Interviewer: The target is a YbgC/FadM family acyl-CoA thioesterase from Bacillota, with this sequence: MVLSTEIRVRYQETDQMGVVYHANYLVWFEVGRTNLIRKLGFSYPILEAKGILLPVVDVGAQYRDSAKYDDVVVVETEIEEIGPSKIVFHYCIKRKADQKLLATGHTKHIWVSREMKRIRLSEKCPELYNQLLKLQSTNTE

The starting binder is a nanobody: QVQLVESGGGLVQPGRSLRLSCAASGYFFILLALAWYRQAPGKQRELVASIMSGGSTNYADSVKGRFTISRDNGKNTVYLQMNSLKPEDTAVYYCNVVGTDYWGQGTQVTVSS

Folding the sequences together gives this model.
Amino acid sequence: MVLSTEIRVRYQETDQMGVVYHANYLVWFEVGRTNLIRKLGFSYPILEAKGILLPVVDVGAQYRDSAKYDDVVVVETEIEEIGPSKIVFHYCIKRKADQKLLATGHTKHIWVSREMKRIRLSEKCPELYNQLLKLQSTNTE
Amino acid sequence: QVQLVESGGGLVQPGRSLRLSCAASGYFFILLALAWYRQAPGKQRELVASIMSGGSTNYADSVKGRFTISRDNGKNTVYLQMNSLKPEDTAVYYCNVVGTDYWGQGTQVTVSS
């Protein structure tokens, strides 16, 4: 299941030549992932109120082409891998106007308590865990 | 890959202040949750304070009201402001990317009269 999120590139996200800084692509990954979780009826504030935190433990990105000021980009987010205490998201970023692939990437996460100890989402919030399982790609090895 | 370098430790008298810094490599710093841990001789490493990517913080009970964690995403740096230091705060202080094996080398803080 792929969730699409549209973002219009702001001037603040670009350098003097109107080209988007690479770090902002990572912020766009976050927008995509948080929107996915929100569509499942949760949000980071709701989860944090339950003592459930989701820090990033690894990130990778491949930059193919540049986004520019005032482009509309589409962030396509999907679940690449899920386990009881971990989740991996995959991202594609495309320019809406011409469908050009601008970047791909991933983020790896673990579920932790406020004490920064690993927890099992399957036990702490089975409702969300089961919804995330249903969204995972079925093309697993 | 993330590299972490702590600084700002030293020898201070009780009641004084220190500010620790943890400089991180990598442009994805803004996504990371970071924490300060400490380890006194012969004791287990313990969480002191943490800061999530969105800025929310958590503190060990023993340091609440005296220590403040903060981050400067422009400098890829996390700080620990340590006020009203006590001899019990003597330890090596480590910076960590939460949930990972990425640790700094540590900085010694010694509080004694």

Numbering runs sequentially along each chain, without an antibody scheme. What is the site like?

Designer: It is largely hydrophobic. In the binder's CDR1, Tyr27, Phe28 and Leu31 cover the target's Leu26, Val56 and Val59. Binder Met52 in CDR2 lies against target Leu53 and Pro55, while Val98 and Thr100 in CDR3 meet target Pro55, Met116 and Val57. Binder Leu47, Ser50 and Asn58 engage the target loop from Arg114 to Met116. Every structure and effect on binding here is computed, and none is measured. Each trial is compared with the parent sequence, the best design up to that point.

Interviewer: The first trial is S50M, in CDR2. How does it fare?

Designer: It ranks far worse. Binder Ser50 sits against target Met116, and with methionine there the prediction finds no reliable arrangement of the complex. The likely reason is space: a spot that accommodates serine may have no room for a long side chain, however well it matches its neighbor chemically.

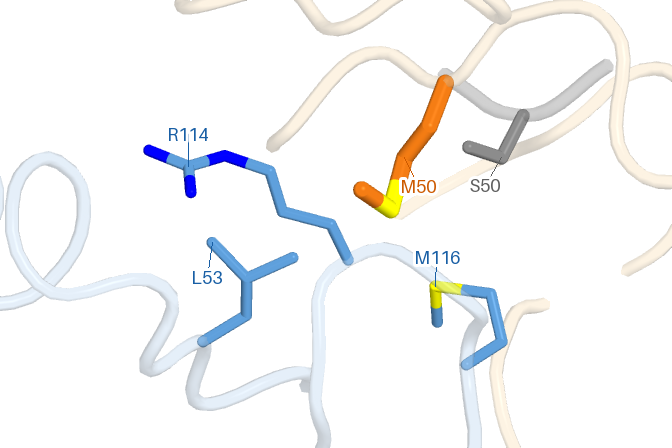
S50M is shown near target Leu53, Arg114 and Met116, with the old side chain gray, the new one orange and target residues blue. Each close-up shows one of several predicted models, with close polar atoms joined by dashes; a bond that most other predictions lack is treated as absent in the text.

Interviewer: What about S56L, also in CDR2?

Designer: That is predicted to stabilize the complex greatly. Binder Ser56 only grazes target Glu48, whereas leucine rests against it. Glutamate has nonpolar carbons beneath its charged tip, and leucine probably reaches far enough to cover them. The parent sequence now carries Leu56.

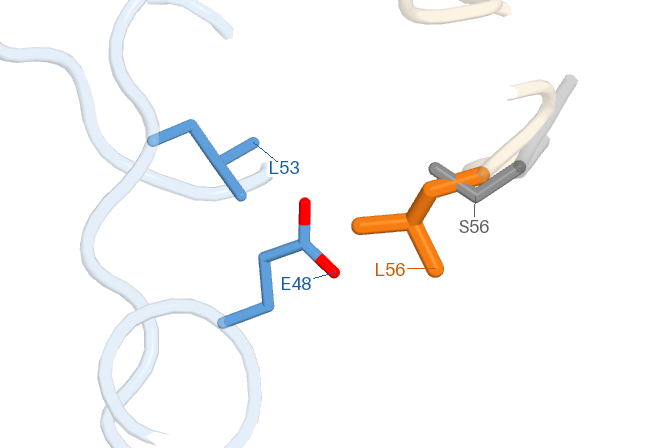
S56L appears with target Glu48 and Leu53.

Interviewer: Next come S53L in CDR2 and T100G in CDR3, together.

Designer: The pair ranks far worse, and no dependable binding mode emerges. In the parent sequence, binder Ser53 has no consistent contact with the target, while Thr100 leans on target Val57. Glycine removes that side chain and may loosen CDR3, but the added bulk of leucine could also be responsible.

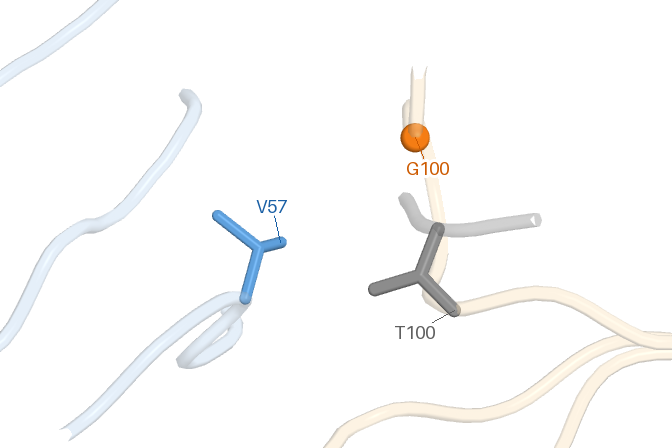
T100G is drawn beside target Val57.

Interviewer: And F28Y with L32Y, both in CDR1?

Designer: This design ranks better. Binder Phe28 contacts target Val59, and tyrosine there reaches Leu26 as well. Binder Leu32 merely brushes target Val56, while Tyr32 lies against both Val56 and Val59. The rings seem to cover this hydrophobic strand more fully, although the trial cannot divide the credit. Both substitutions join the parent sequence.

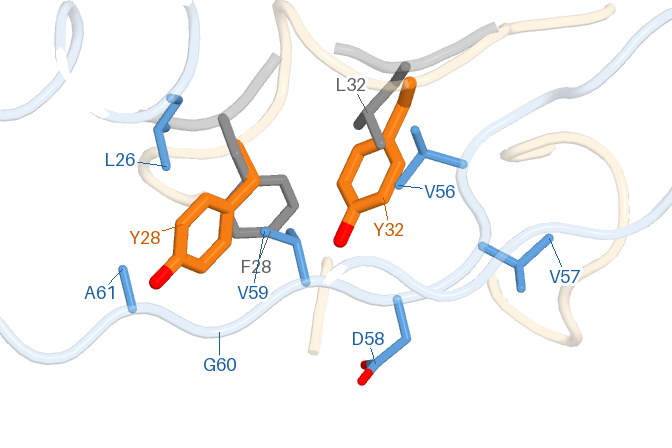
F28Y and L32Y are shown with target Leu26 and the stretch from Val56 to Ala61.

Interviewer: What happens with Y32W and L56N?

Designer: They are predicted to destabilize the complex. Binder Trp32 keeps the tyrosine's contacts and extends to target Val57 and Asp58. Binder Asn56 replaces leucine's packing against target Glu48 with a hydrogen bond. That sounds attractive, but an exposed hydrogen bond competes with water, and a larger ring can touch more without fitting better. Either substitution could account for the loss.

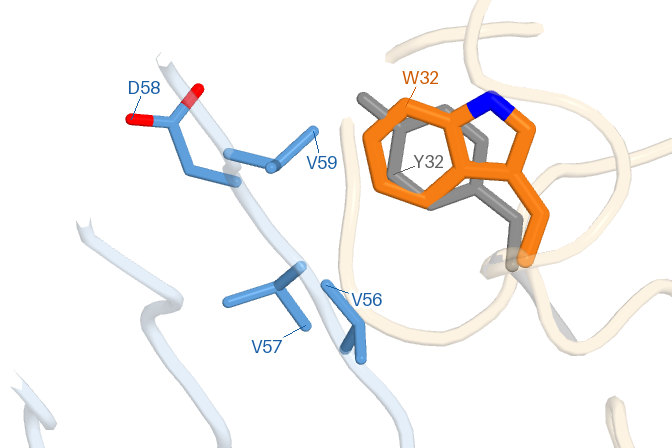
Y32W is seen against target Val56, Val57, Asp58 and Val59.

Interviewer: The next trial combines Y28F and M52F.

Designer: It ranks worse. Binder Phe28 still meets target Leu26 and Val59, and Phe52 adds target Met116 to the methionine's partners, Leu53 and Pro55. Elsewhere, binder Tyr27 picks up target Ala23, but binder Asn58 loses its hydrogen bond to the backbone of target Arg114. A rigid ring at 52 may nudge CDR2 out of place, though the missing hydroxyl at 28 could matter too.

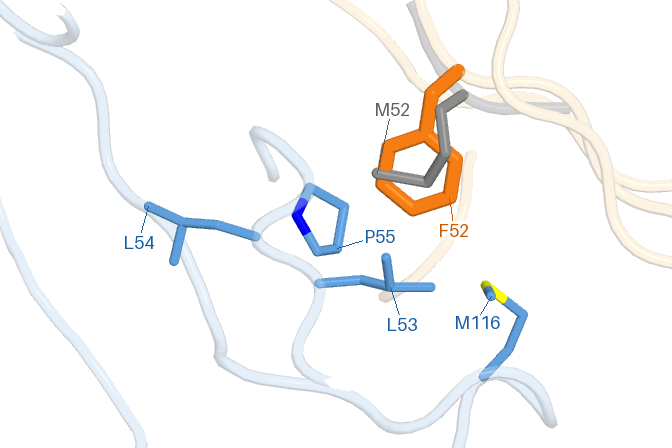
M52F is pictured with target Leu53, Leu54, Pro55 and Met116.

Interviewer: How does G99I in CDR3 compare?

Designer: The ranking is about the same. Binder Gly99 hardly reaches target Val57 and Ile110. Isoleucine packs against both, along with Val112 and Arg118, and binder Tyr27 gains a hydrogen bond to target Tyr63. The contacts do not explain why this brings no benefit. The parent sequence keeps glycine.

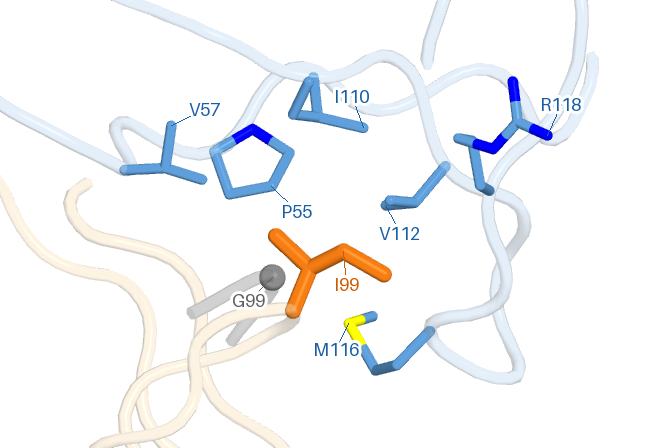
G99I is shown among target Pro55, Val57, Ile110, Val112, Met116 and Arg118.

Interviewer: Back in CDR1, what do Y27H and L31M do?

Designer: Together they are predicted to stabilize the complex. Binder residue 27 only skims target Leu26, whether tyrosine or histidine. Binder Met31 keeps the leucine's contacts with target Leu26 and Val56 but gives up Val59. Unbranched methionine might settle more comfortably, yet the contacts offer no clear explanation, and neither substitution is tested alone. Both are carried forward.

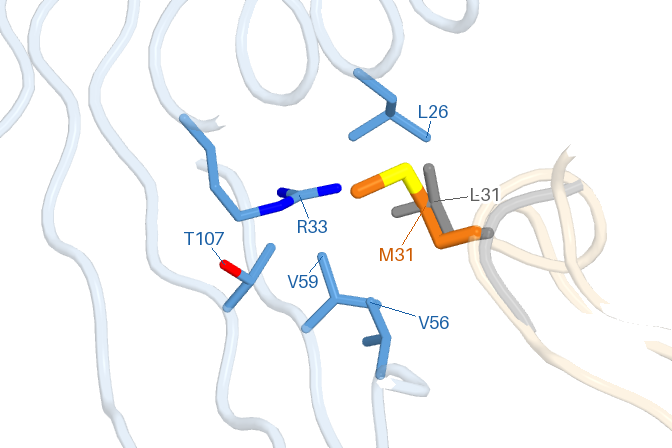
L31M appears with target Leu26, Arg33, Val56, Val59 and Thr107.

Interviewer: Then Y28L is paired with V98I.

Designer: That combination ranks worse. In the current parent sequence, binder Tyr28 hydrogen-bonds to the backbone of target Ala61. Leucine cannot, though it still touches target Leu26 and Val59. Binder Ile98 meets target Pro55 and Met116, just as valine does. Binder His27 gains a hydrogen bond to target Tyr63, but Met31 loses target Val56 and Tyr32 loses target Val59. CDR1 may be seated less well, through either change.

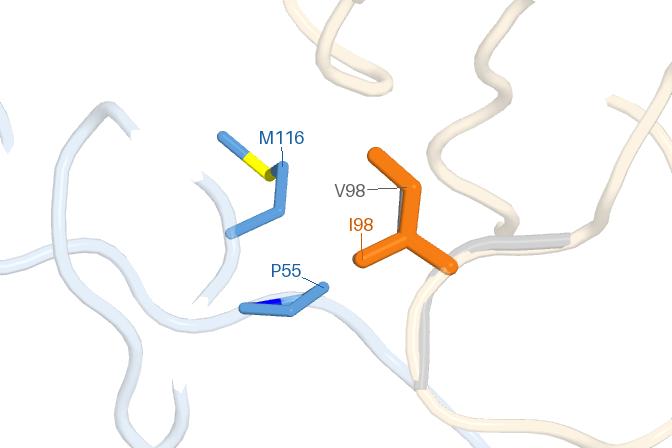
V98I is drawn next to target Pro55 and Met116.

Interviewer: What about M31R by itself?

Designer: It is predicted to destabilize the complex severely, leaving no trustworthy pose. Binder Met31 lies against target Leu26 and Val56. Arginine would bring a charge into that nonpolar patch, near the target's own Arg33, and the cost of shedding its water is a plausible cause.

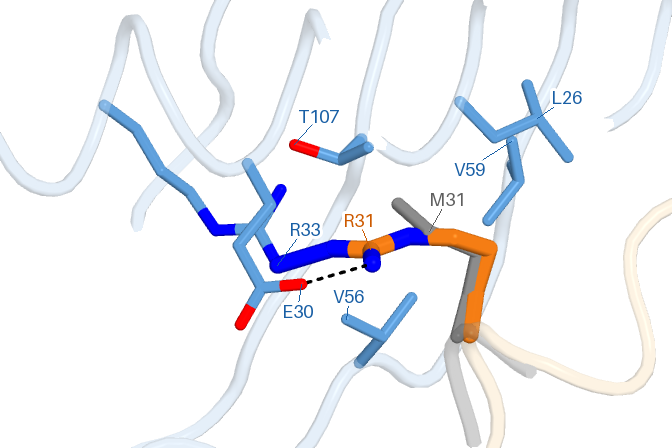
M31R is shown with target Leu26, Glu30, Arg33, Val56, Val59 and Thr107.

Interviewer: And Y32L, which restores the starting residue?

Designer: The reversion ranks worse. Binder Tyr32 covers target Val56 and Val59, whereas leucine makes only glancing contact with Val56. Binder Tyr28 also loses its hydrogen bond to target Ala61. Because this substitution stands alone, it shows that Tyr32 contributes in the prediction, perhaps both by packing and by steadying the rest of CDR1.

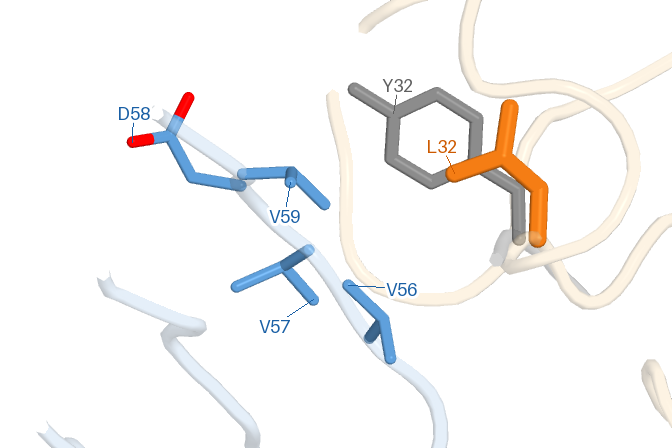
Y32L is viewed against the target strand from Val56 to Val59.

Interviewer: How do Y28E and V98A fare together?

Designer: They leave the ranking essentially unchanged. Binder Glu28 still lies against target Leu26 and Val59 but lacks the bond to Ala61. Binder Ala98 keeps target Met116 and lets go of Pro55, and Tyr32 loses target Val59. Meanwhile binder His27 settles against target Ala23 and Leu26 and hydrogen-bonds to Tyr63, which may compensate. Evidently neither Tyr28 nor Val98 is indispensable, but the parent sequence retains them.

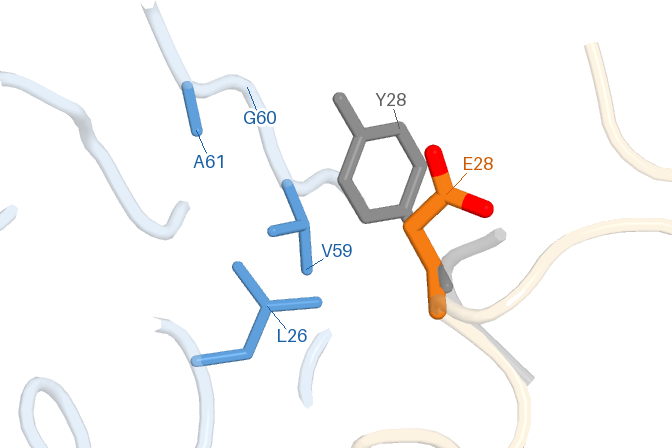
Y28E is pictured with target Leu26, Val59, Gly60 and Ala61.

Interviewer: The next trial has Y32H and M52E.

Designer: This one ranks far worse, with no convincing placement on the target. In the parent sequence, binder Tyr32 covers target Val56 and Val59, and binder Met52 covers target Leu53 and Pro55. Both substitutions put more polar groups against those nonpolar surfaces, and Glu52 might also be repelled by target Glu48. Their separate effects are unknown.

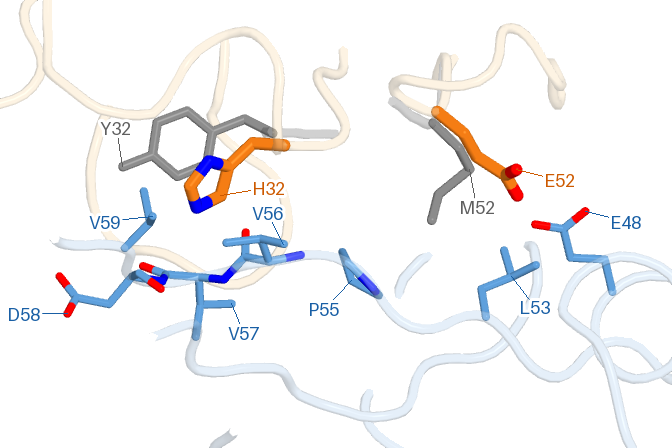
M52E and Y32H are laid onto the earlier design's pose, with target Glu48, Leu53, Pro55 and Val56 to Val59.

Interviewer: What if Y32L is combined with M52F?

Designer: A large destabilization is predicted. Binder Leu32 contacts target Val56 but not Val59, and binder Tyr28 again loses its bond to target Ala61. Binder Phe52 touches target Met116 in addition to Leu53 and Pro55. Since the drop exceeds that of Y32L alone, phenylalanine appears to be a liability here, possibly because it is less adaptable than methionine.

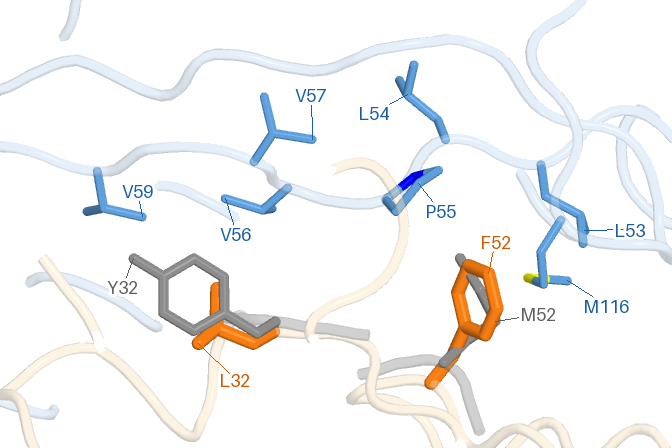
M52F and Y32L are shown with target Leu53 to Val57, Val59 and Met116.

Interviewer: What does G99W do?

Designer: It ranks about level with the parent sequence. Where binder Gly99 lightly touches target Val57 and Ile110, tryptophan reaches target Val112 and Arg118 and hydrogen-bonds to the backbone of Met116. Binder Met31, however, loses target Val56. There seems to be room for a large ring, with no net reward.

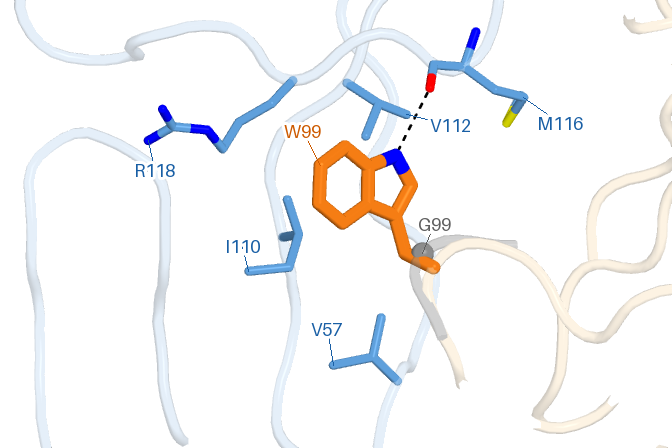
G99W appears among target Val57, Ile110, Val112, Met116 and Arg118.

Interviewer: And G99N?

Designer: Again the ranking barely moves. In place of glycine's faint contacts, binder Asn99 forms a hydrogen bond to the backbone of target Met116. With branched, aromatic and polar residues all matching glycine, this position looks permissive, perhaps because new contacts only repay the cost of displacing water or adjusting the loop.

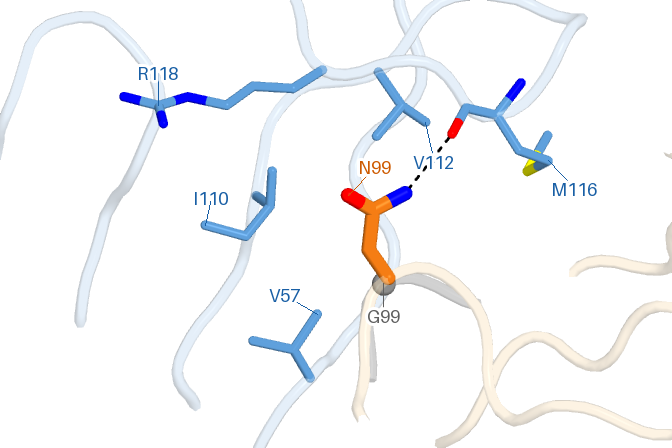
G99N is drawn with target Val57, Ile110, Val112, Met116 and Arg118.

Interviewer: How about Y32R?

Designer: It ranks far worse. Binder Arg32 abandons the tyrosine's contacts with target Val56 and Val59 and only brushes Val57, while binder Met31 loses target Val56. Target Asp58 is close by, but no salt bridge appears. A flexible, charged side chain is probably a poor replacement for a ring lying across valines.

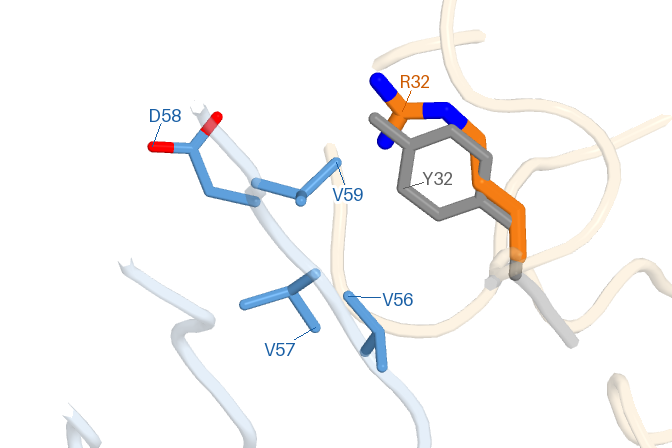
Y32R is shown beside target Val56, Val57, Asp58 and Val59.

Interviewer: Which design comes out best overall?

Designer: The one carrying Y27H, F28Y, L31M, L32Y and S56L. It ranks far better than the start, and its interface is predicted with confidence, though real binding remains unknown. Its sequence is: QVQLVESGGGLVQPGRSLRLSCAASGHYFIMYALAWYRQAPGKQRELVASIMSGGLTNYADSVKGRFTISRDNGKNTVYLQMNSLKPEDTAVYYCNVVGTDYWGQGTQVTVSS

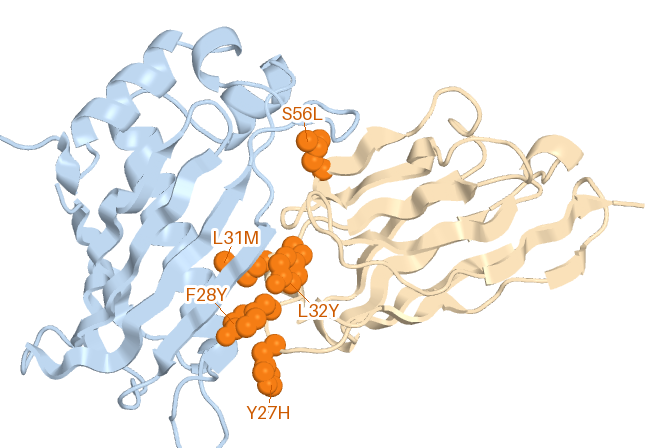
The whole final complex has the target in pale blue and the binder in pale orange, with side chains that differ from the start as orange spheres.

Interviewer: So what does this target want from a binder?

Designer: The predictions favor well-fitted nonpolar cover for the target's Leu26, Val56 and Val59. In the binder, that means tyrosine at 32 and a hydrophobic residue such as methionine at 31. Tyr28 adds packing and a hydrogen bond to target Ala61, but can be replaced in some combinations. In CDR2, they favor leucine at 56 against target Glu48, flexible methionine at 52 over target Leu53 and Pro55, and a small residue at 50 beside target Met116.

The best design also keeps binder Leu47 and Asn58 on the target loop from Arg114 to Met116, Val98 on target Pro55 and Met116, and Thr100 on target Val57, though none is tested alone. Binder position 99 accepts varied side chains without gain.

The predictions argue against arginine at binder 31 or 32, leucine at 32, bulk at 50 and phenylalanine at 52. Glutamate at 52 and glycine at 100 are suspect, but appear only in pairs. Above all, they favor fit at the hydrophobic center over simply adding contacts.